Side-chain changes in a minibinder against a helix-turn-helix type 11 domain-containing protein

The target was a helix-turn-helix type 11 domain-containing protein, possibly a single domain of it. Its site combined hydrophobic and charged helical surfaces with a largely nonpolar loop.

Target sequence: MDTGKEKQFIVLSKEEVESMIQQAAVAGAQVATDTMLVAQRRAEKERIDRRLHNTELLLRNYRTLKASCENAVYESRDSKREEVTEMLEDIMEMKDDKVIVESIKASAKRTALMVQHIDKMLDVYRIYCGKLSEKDKRRYKVIKLLYISKQSMNITEISKKFSVSKVTIYEDLKIAKERLSSLFFGIDGLRFF

Starting minibinder, 63 residues: SKTKEELRREIAKTEDIIDTLKWMMDGYAKMGSPESKFMYEIDSDALEDAQEELAQLKRELAA

Predicted starting complex, target first:
């Protein structure tokens, strides 16, 4: 006793099956391409955010680093550019702020090289800002007063000095740190073998 | 007024900045991206200013 129902089948030509397979392959390739583009954009943003974070870390620690290496400035007779580039690349692969700072402080030479790099890139930033607007000149001075000058100033004091709002000073710092992140850490591939 | 020793230190520092800008510009020229072209233009402008600063420092040292 068999009460099975007849199954319905859709009959497709070989050409129709091949067309459906082709369309599925194209759709799959498009999804894979879109997924790779999203991942690439995410990785790029992560690298940018890491450079910004590390720029902040270097600036916040500048006075401590400078104080610890004032007698070591002369050690930099060798090709400093290659050695500093290697330090910066190592820092970009580290995840822990304490490990990063301790890596720089591992020797008087490493500390001095980093401070000299920061000082040099701040001078490049000064020159860049001098060619632009009065706002850009203020941005350089804000960085110097907050992080670099021996006698620091806080945001409130800086706001009063320049007669601008604290919001304006925070915007200045954001713009300055974005430029400084490119100067301190370069753009991908700046190290050319 | 700056002493001759201070001027020599500033000259050496400015020469180092100029060398660094030239090195960065050489790198950006090889990359070919819009971002690297923008950075090249900024460094080129900064290089002009640094060369002017160097010339001024050398004139002050010679006086």
């Amino acid at each position: 006793m068999d009460t099975g129902k007849e199954k319905q089948f859709i009959v497709l030509s070989k050409e129709e099956v091949e067309s459906m397979i082709q369309q599925a392959a194209v759709a799959g390739a498009q999804v894979a391409t879109d997924t790779m583009l999203v991942a690439q954009r995410r990785a790029e943003k992560e690298r940018i955010d890491r450079r910004l974070h590390n720029t902040e870390l270097l600036l916040r620690n500048y006075r401590t680093l400078k104080a610890s290496c004032e007698n070591a400035v002369y050690e930099s007779r060798d090709s400093k550019r290659e050695e500093v580039t290697e330090m910066l690349e190592d820092i970009m692969e580290m995840k822990d702020d304490k490990v990063i700072v301790e890596s720089i402080k591992a020797s008087a030479k490493r500390t001095a090289l980093m401070v000299q790099h920061i000082d040099k890139m701040l001078d490049v930033y000064r020159i860049y800002c001098g060619k632009l607007s009065e706002k850009d000149k203020r941005r350089y001075k804000v960085i110097k007063l907050l992080y670099i000058s021996k006698q620091s100033m806080n945001i409130t004091e800086i706001s009063k000095k320049f007669s601008v709002s604290k919001v304006t000073i925070y915007e200045d710092l954001k713009i300055a740190k974005e430029r400084l992140s490119s100067l301190f850490f370069g753009i991908d591939g700046l190290r050319f073998f | 007024s700056k002493t001759k020793e201070e001027l020599r230190r500033e000259i050496a520092k400015t020469e180092d900045i100029i060398d660094t800008l030239k090195w960065m510009m050489d790198g950006y020229a090889k990359m070919g991206s819009p971002e690297s072209k923008f950075m090249y233009e900024i460094d080129s402008d900064a290089l002009e200013d640094a060369q002017e600063e160097l010339a001024q420092l050398k004139r002050e040292l010679a006086a």

On the target, Met121, Val124, Ile127 and Tyr128 offered packing surface among the charges of Lys120, Asp123, Arg126 and Lys131. Arg179, Ser182 and Leu183 lay on another helical stretch, followed by the loop bearing Ile187, Leu190, Phe192 and Phe193. The binder presented two helices joined by a loop. Each mutant was made from, and compared with, the best design so far, called the incumbent. Binding was never measured, and all structures and outcomes here came from computational prediction.

The first mutant changed binder threonine 20 to aspartate in helix 1 and glutamate 35 to valine in helix 2. Thr20 had packed against and hydrogen-bonded to target Lys120, while Glu35 had rested on target Ile187. Predicted affinity fell. No reliable binding geometry emerged, and the loss could not be assigned to either change alone.

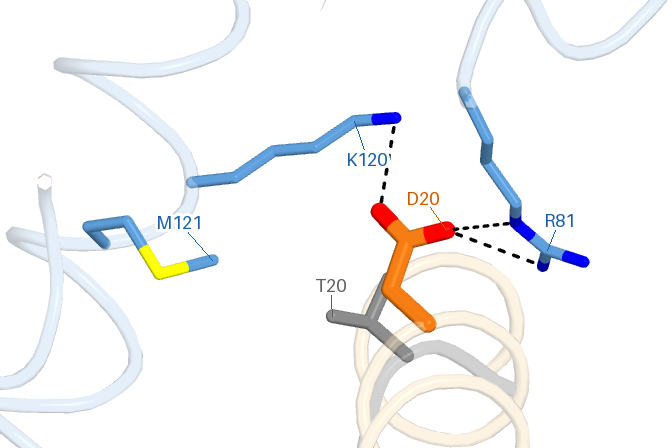
Threonine 20 to aspartate, with the old side chain gray, the new one orange, and target Arg81, Lys120 and Met121 blue. In every panel, a dashed line is a polar contact in that particular model; the discussion ignores those that don't recur across predictions.

In helix 2, binder aspartate 49 was changed to glutamate. The aspartate had touched target Ile127 and Lys131, forming a salt bridge with the latter. The change was predicted to stabilize the complex greatly, and this mutant became the incumbent. Glu49 kept both packing contacts without the bridge. Elsewhere, binder Asp19 gained a backbone hydrogen bond with target Arg81, Trp23 reached target Ile187, and Glu35 left Ile187 for a salt bridge with target Arg51. These distant gains suggested that the binder had settled differently on the site.

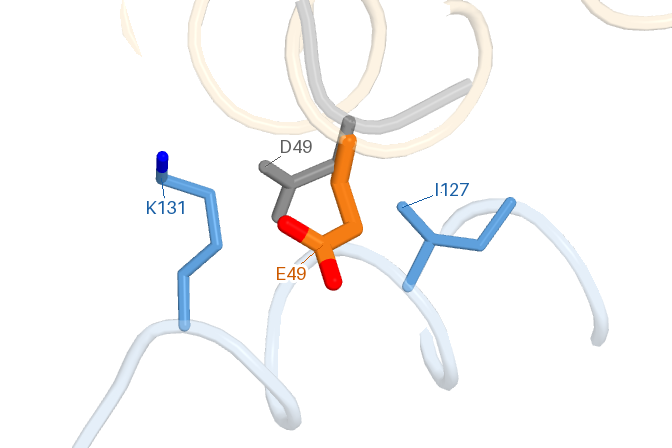
Aspartate 49 to glutamate, with target Ile127 and Lys131.

Binder aspartate 16, which formed a salt bridge from helix 1 to target Lys120, was changed to histidine. Predicted affinity fell sharply, and the binder could not be placed with confidence. A mostly neutral histidine was probably a poor substitute for a carboxylate beside the lysine.

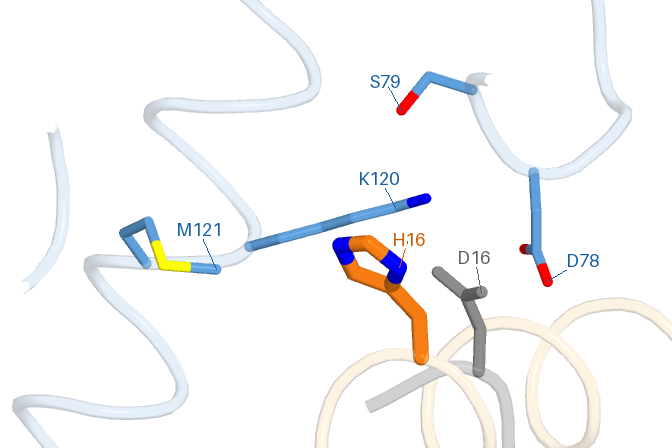
Aspartate 16 to histidine, with target Asp78, Ser79, Lys120 and Met121.

The next mutant changed isoleucine 42 to methionine in helix 2, where the isoleucine had lain against target Tyr128 and Arg179. Predicted affinity rose, and the change was kept. Met42 retained only the Tyr128 contact, and binder Glu53 lost a salt bridge with target Arg126. The contacts did not explain the gain, though a flexible, unbranched chain may have fitted the aromatic ring better.

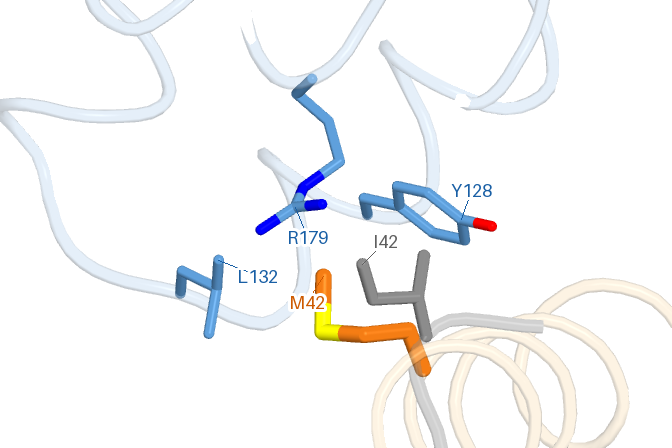
Isoleucine 42 to methionine, with target Tyr128, Leu132 and Arg179.

Binder aspartate 16, still paired with target Lys120, was then changed to leucine. This was predicted to destabilize the complex. Leu16 packed against target Arg77 and Lys120, and binder Ile17 also met Lys120, but nonpolar contact apparently could not replace the charge pair, in keeping with the histidine result.

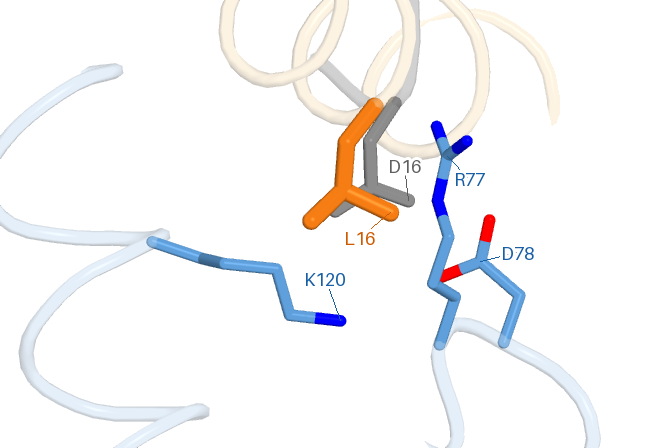
Aspartate 16 to leucine, with target Arg77, Asp78 and Lys120.

Two helix 2 changes came together, methionine 42 to glutamate and aspartate 45 to glycine. Met42 had leaned on target Tyr128, and Asp45 had only grazed target Lys131. A large fall in predicted affinity followed. Glu42 still touched Tyr128 and formed a salt bridge with target Arg179, while binder Phe38 lost its packing on that arginine. A charge at a packing position, a helix loosened by glycine, or both could have been responsible.

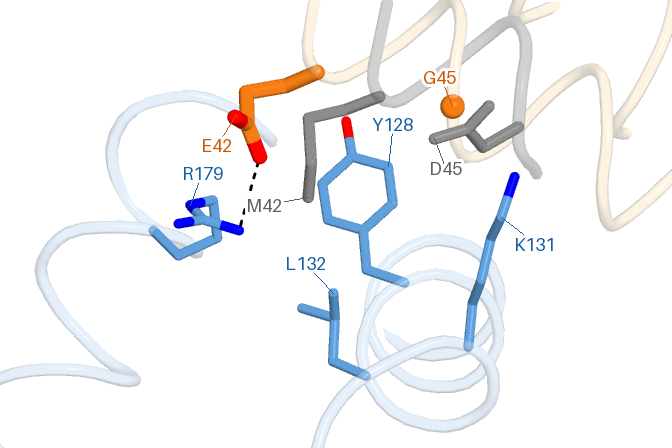
Methionine 42 to glutamate and aspartate 45 to glycine, with target Tyr128, Lys131, Leu132 and Arg179.

Isoleucine 17 to arginine altered a helix 1 residue in light contact with target Lys120, Asp123, Val124 and Ile127. The change was predicted to destabilize the complex severely and yielded no dependable pose. A long, charged side chain probably fitted badly into this partly hydrophobic space.

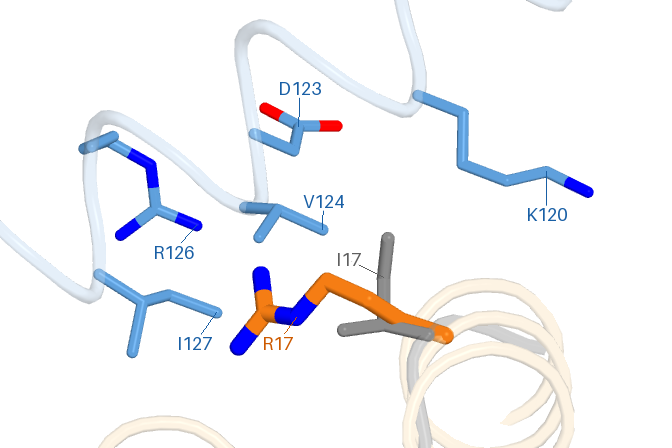
Isoleucine 17 to arginine, laid onto the earlier design's pose, with target Lys120, Asp123, Val124, Arg126 and Ile127.

In the binder's loop, methionine 31, which brushed target Ile187 and Asp188, was changed to tyrosine. Predicted affinity was essentially unchanged, and the incumbent stayed. Tyr31 packed against target Asp188 and Gly189, and binder Ser36 hydrogen-bonded to Asp188, but these contacts seemed too peripheral to matter.

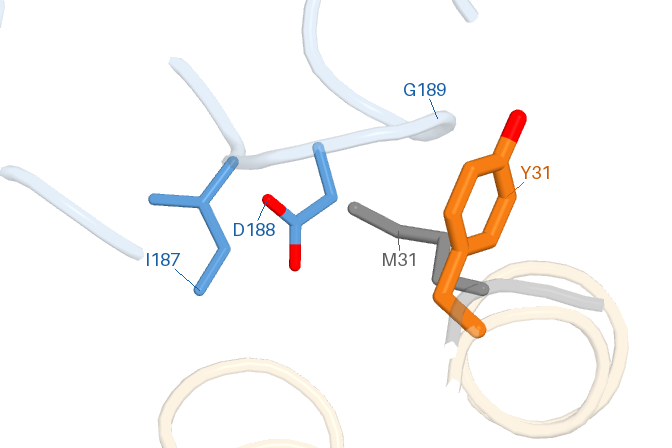
Methionine 31 to tyrosine, with target Ile187, Asp188 and Gly189.

Phenylalanine 38 to tyrosine added a hydroxyl to a helix 2 ring that lay against target Arg179. Predicted affinity fell. Tyr38 made a hydrogen bond to the arginine in place of the packing, plausibly a poor exchange where water competes for such bonds.

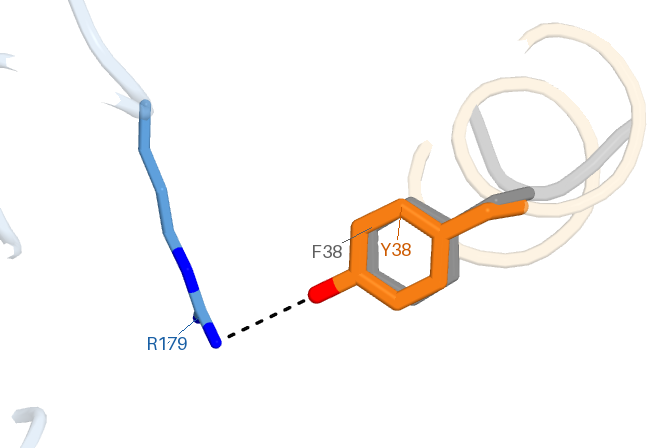
Phenylalanine 38 to tyrosine, with target Arg179.

Binder alanine 46, which sat against target Tyr128 from helix 2, was changed to methionine. The substitution was predicted to destabilize the complex strongly. Met46 reached target Val124, Ile127 and Tyr128, but binder Thr20 lost its packing on target Lys120, as did binder Glu49 on Ile127. The added bulk may have wedged the surfaces apart.

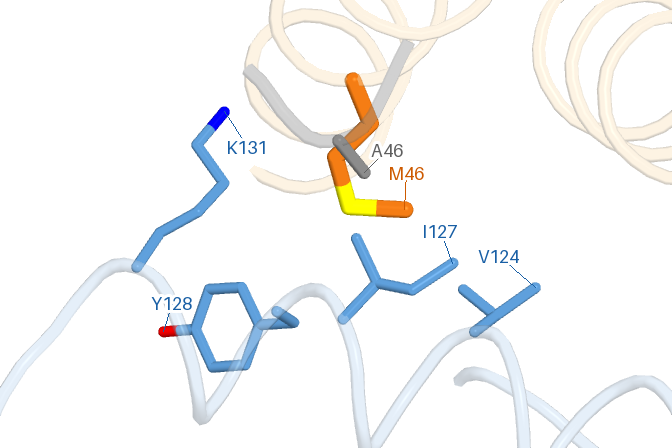
Alanine 46 to methionine, with target Val124, Ile127, Tyr128 and Lys131.

Another mutant changed binder isoleucine 17 to leucine, amid its loose contacts with target Lys120, Asp123, Val124 and Ile127. Predicted affinity declined. Leucine skimmed the same residues, yet binder Ala46 lost contact with target Tyr128. Together with the arginine result, this suggested that both shape and hydrophobicity mattered here.

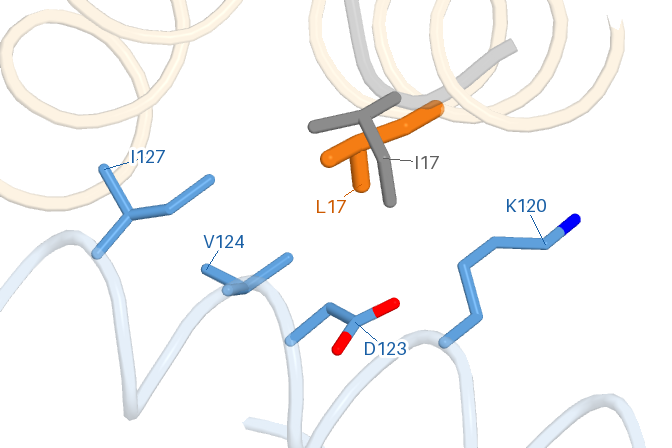
Isoleucine 17 to leucine, with target Lys120, Asp123, Val124 and Ile127.

Methionine 24 to arginine replaced a helix 1 residue that rested on target Met121. Predicted affinity held about level, so methionine remained. Arg24 packed against target Phe193 instead, and one contact may have compensated for the other.

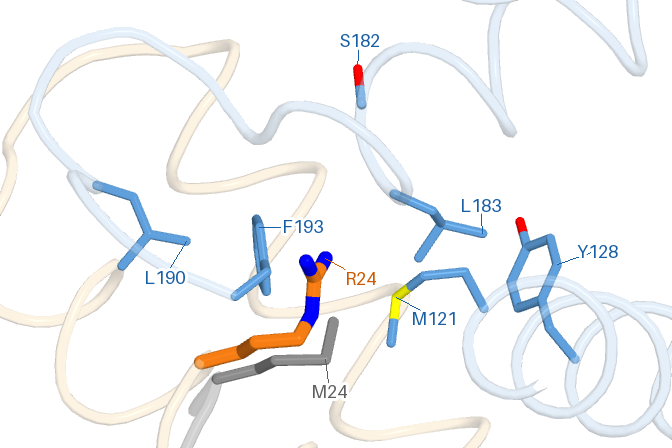
Methionine 24 to arginine, with target Met121, Tyr128, Ser182, Leu183, Leu190 and Phe193.

Serine 36 to alanine was combined with glutamate 49 to glycine, both in helix 2. Ser36 had lacked a consistent target partner, whereas Glu49 had touched target Ile127. Predicted affinity rose steeply, and both changes passed into the incumbent. Ala36 only grazed target Ile187, and Gly49 did the same at target Ile127 and Lys131. Around them, binder Glu48 packed against Lys131, Glu52 formed a salt bridge with it, and Glu53 regained its bridge to target Arg126. Removing the side chain at 49 may have let these glutamates approach, although neither change was tested alone.

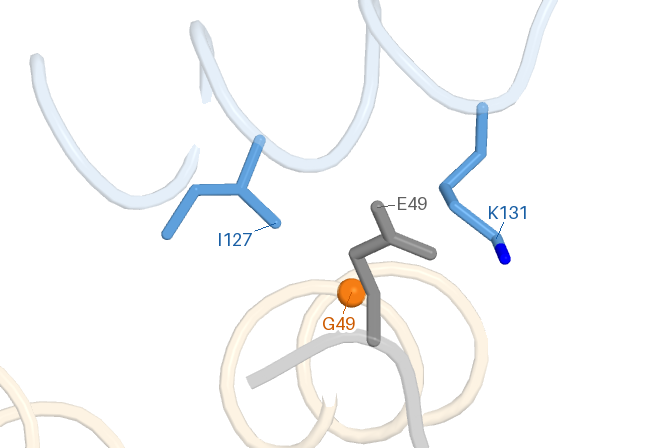
Glutamate 49 to glycine, with target Ile127 and Lys131.

Binder methionine 31, now lying against target Leu190, was changed to glutamine. This was predicted neither to stabilize nor to destabilize the complex appreciably, and it was not kept. Gln31 had no persistent target contact, and binder Tyr28 lost a hydrogen bond to the backbone of target Ile187. Again, this loop position appeared to contribute little.

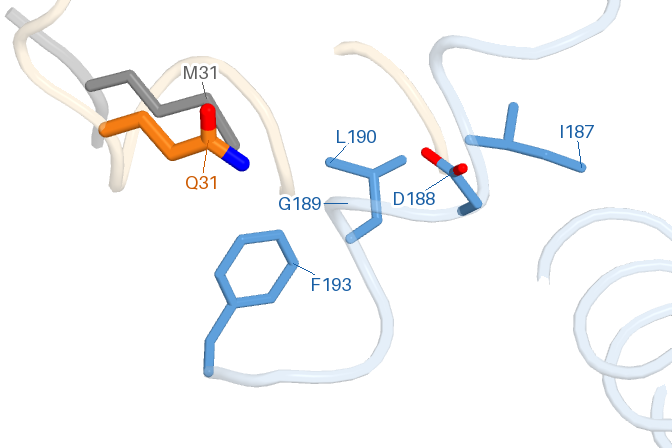
Methionine 31 to glutamine, with target Ile187, Asp188, Gly189, Leu190 and Phe193.

Alanine 50 to methionine and glutamate 53 to arginine were made together in helix 2. Ala50 had just reached target Ile127, while Glu53 had packed against it and paired with target Arg126. The two changes were predicted to destabilize the complex. Met50 contacted target Asp123 and Ile127, but Arg53 put a positive charge beside Arg126, and binder Met24, Tyr28 and Met39 each lost a contact. Repulsion was a likely cause, though crowding by methionine could not be excluded.

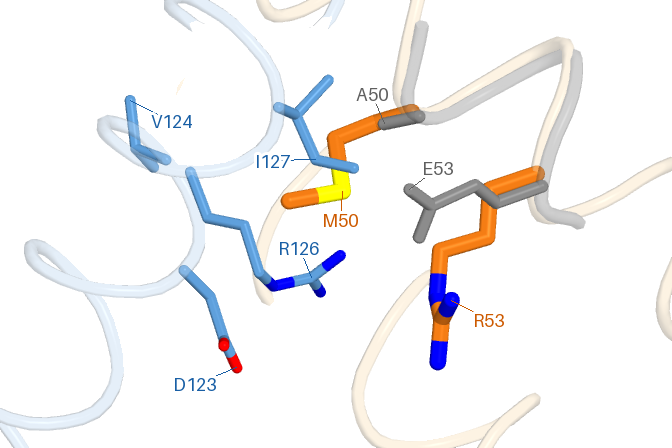
Glutamate 53 to arginine and alanine 50 to methionine, with target Asp123, Val124, Arg126 and Ile127.

The best design overall differed from the start by serine 36 to alanine, isoleucine 42 to methionine and aspartate 49 to glycine, the last by way of glutamate. Its predicted affinity was far higher, and its interface was modelled with confidence.

Final sequence: SKTKEELRREIAKTEDIIDTLKWMMDGYAKMGSPEAKFMYEMDSDALEGAQEELAQLKRELAA

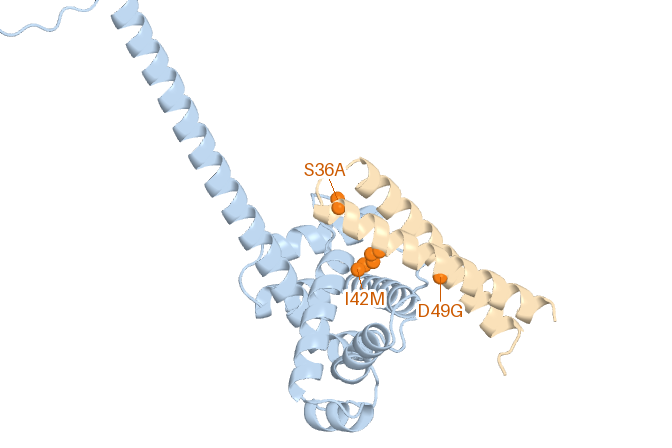
The whole final complex, with the target pale blue, the binder pale orange and the side chains that differ from the start as orange spheres.

The predictions favored a closely fitted hydrophobic center, with binder Leu21 on target Val124, Met42 and Ala46 on target Tyr128, Phe38 on target Arg179, and Met39 on target Leu183 and Ile187. Binder Trp23 and Tyr28 covered the target's loop. Among the variants tried, isoleucine was preferred at 17, phenylalanine at 38, methionine at 42 and alanine at 46, as was glycine at 49 together with alanine at 36. Positions 24 and 31 tolerated the substitutions made.

Around that center, the predictions favored complementary polar groups: binder Asp16 and Thr20 for target Lys120, Lys13 for target Asp123, Glu53 for target Arg126, and Glu48 and Glu52 for target Lys131. Of these, only Asp16 was tested in isolation. They weighed against removing that acid, adding charge at 17 or bulk at 46 and, less certainly, placing an acid at 42 or a base at 53.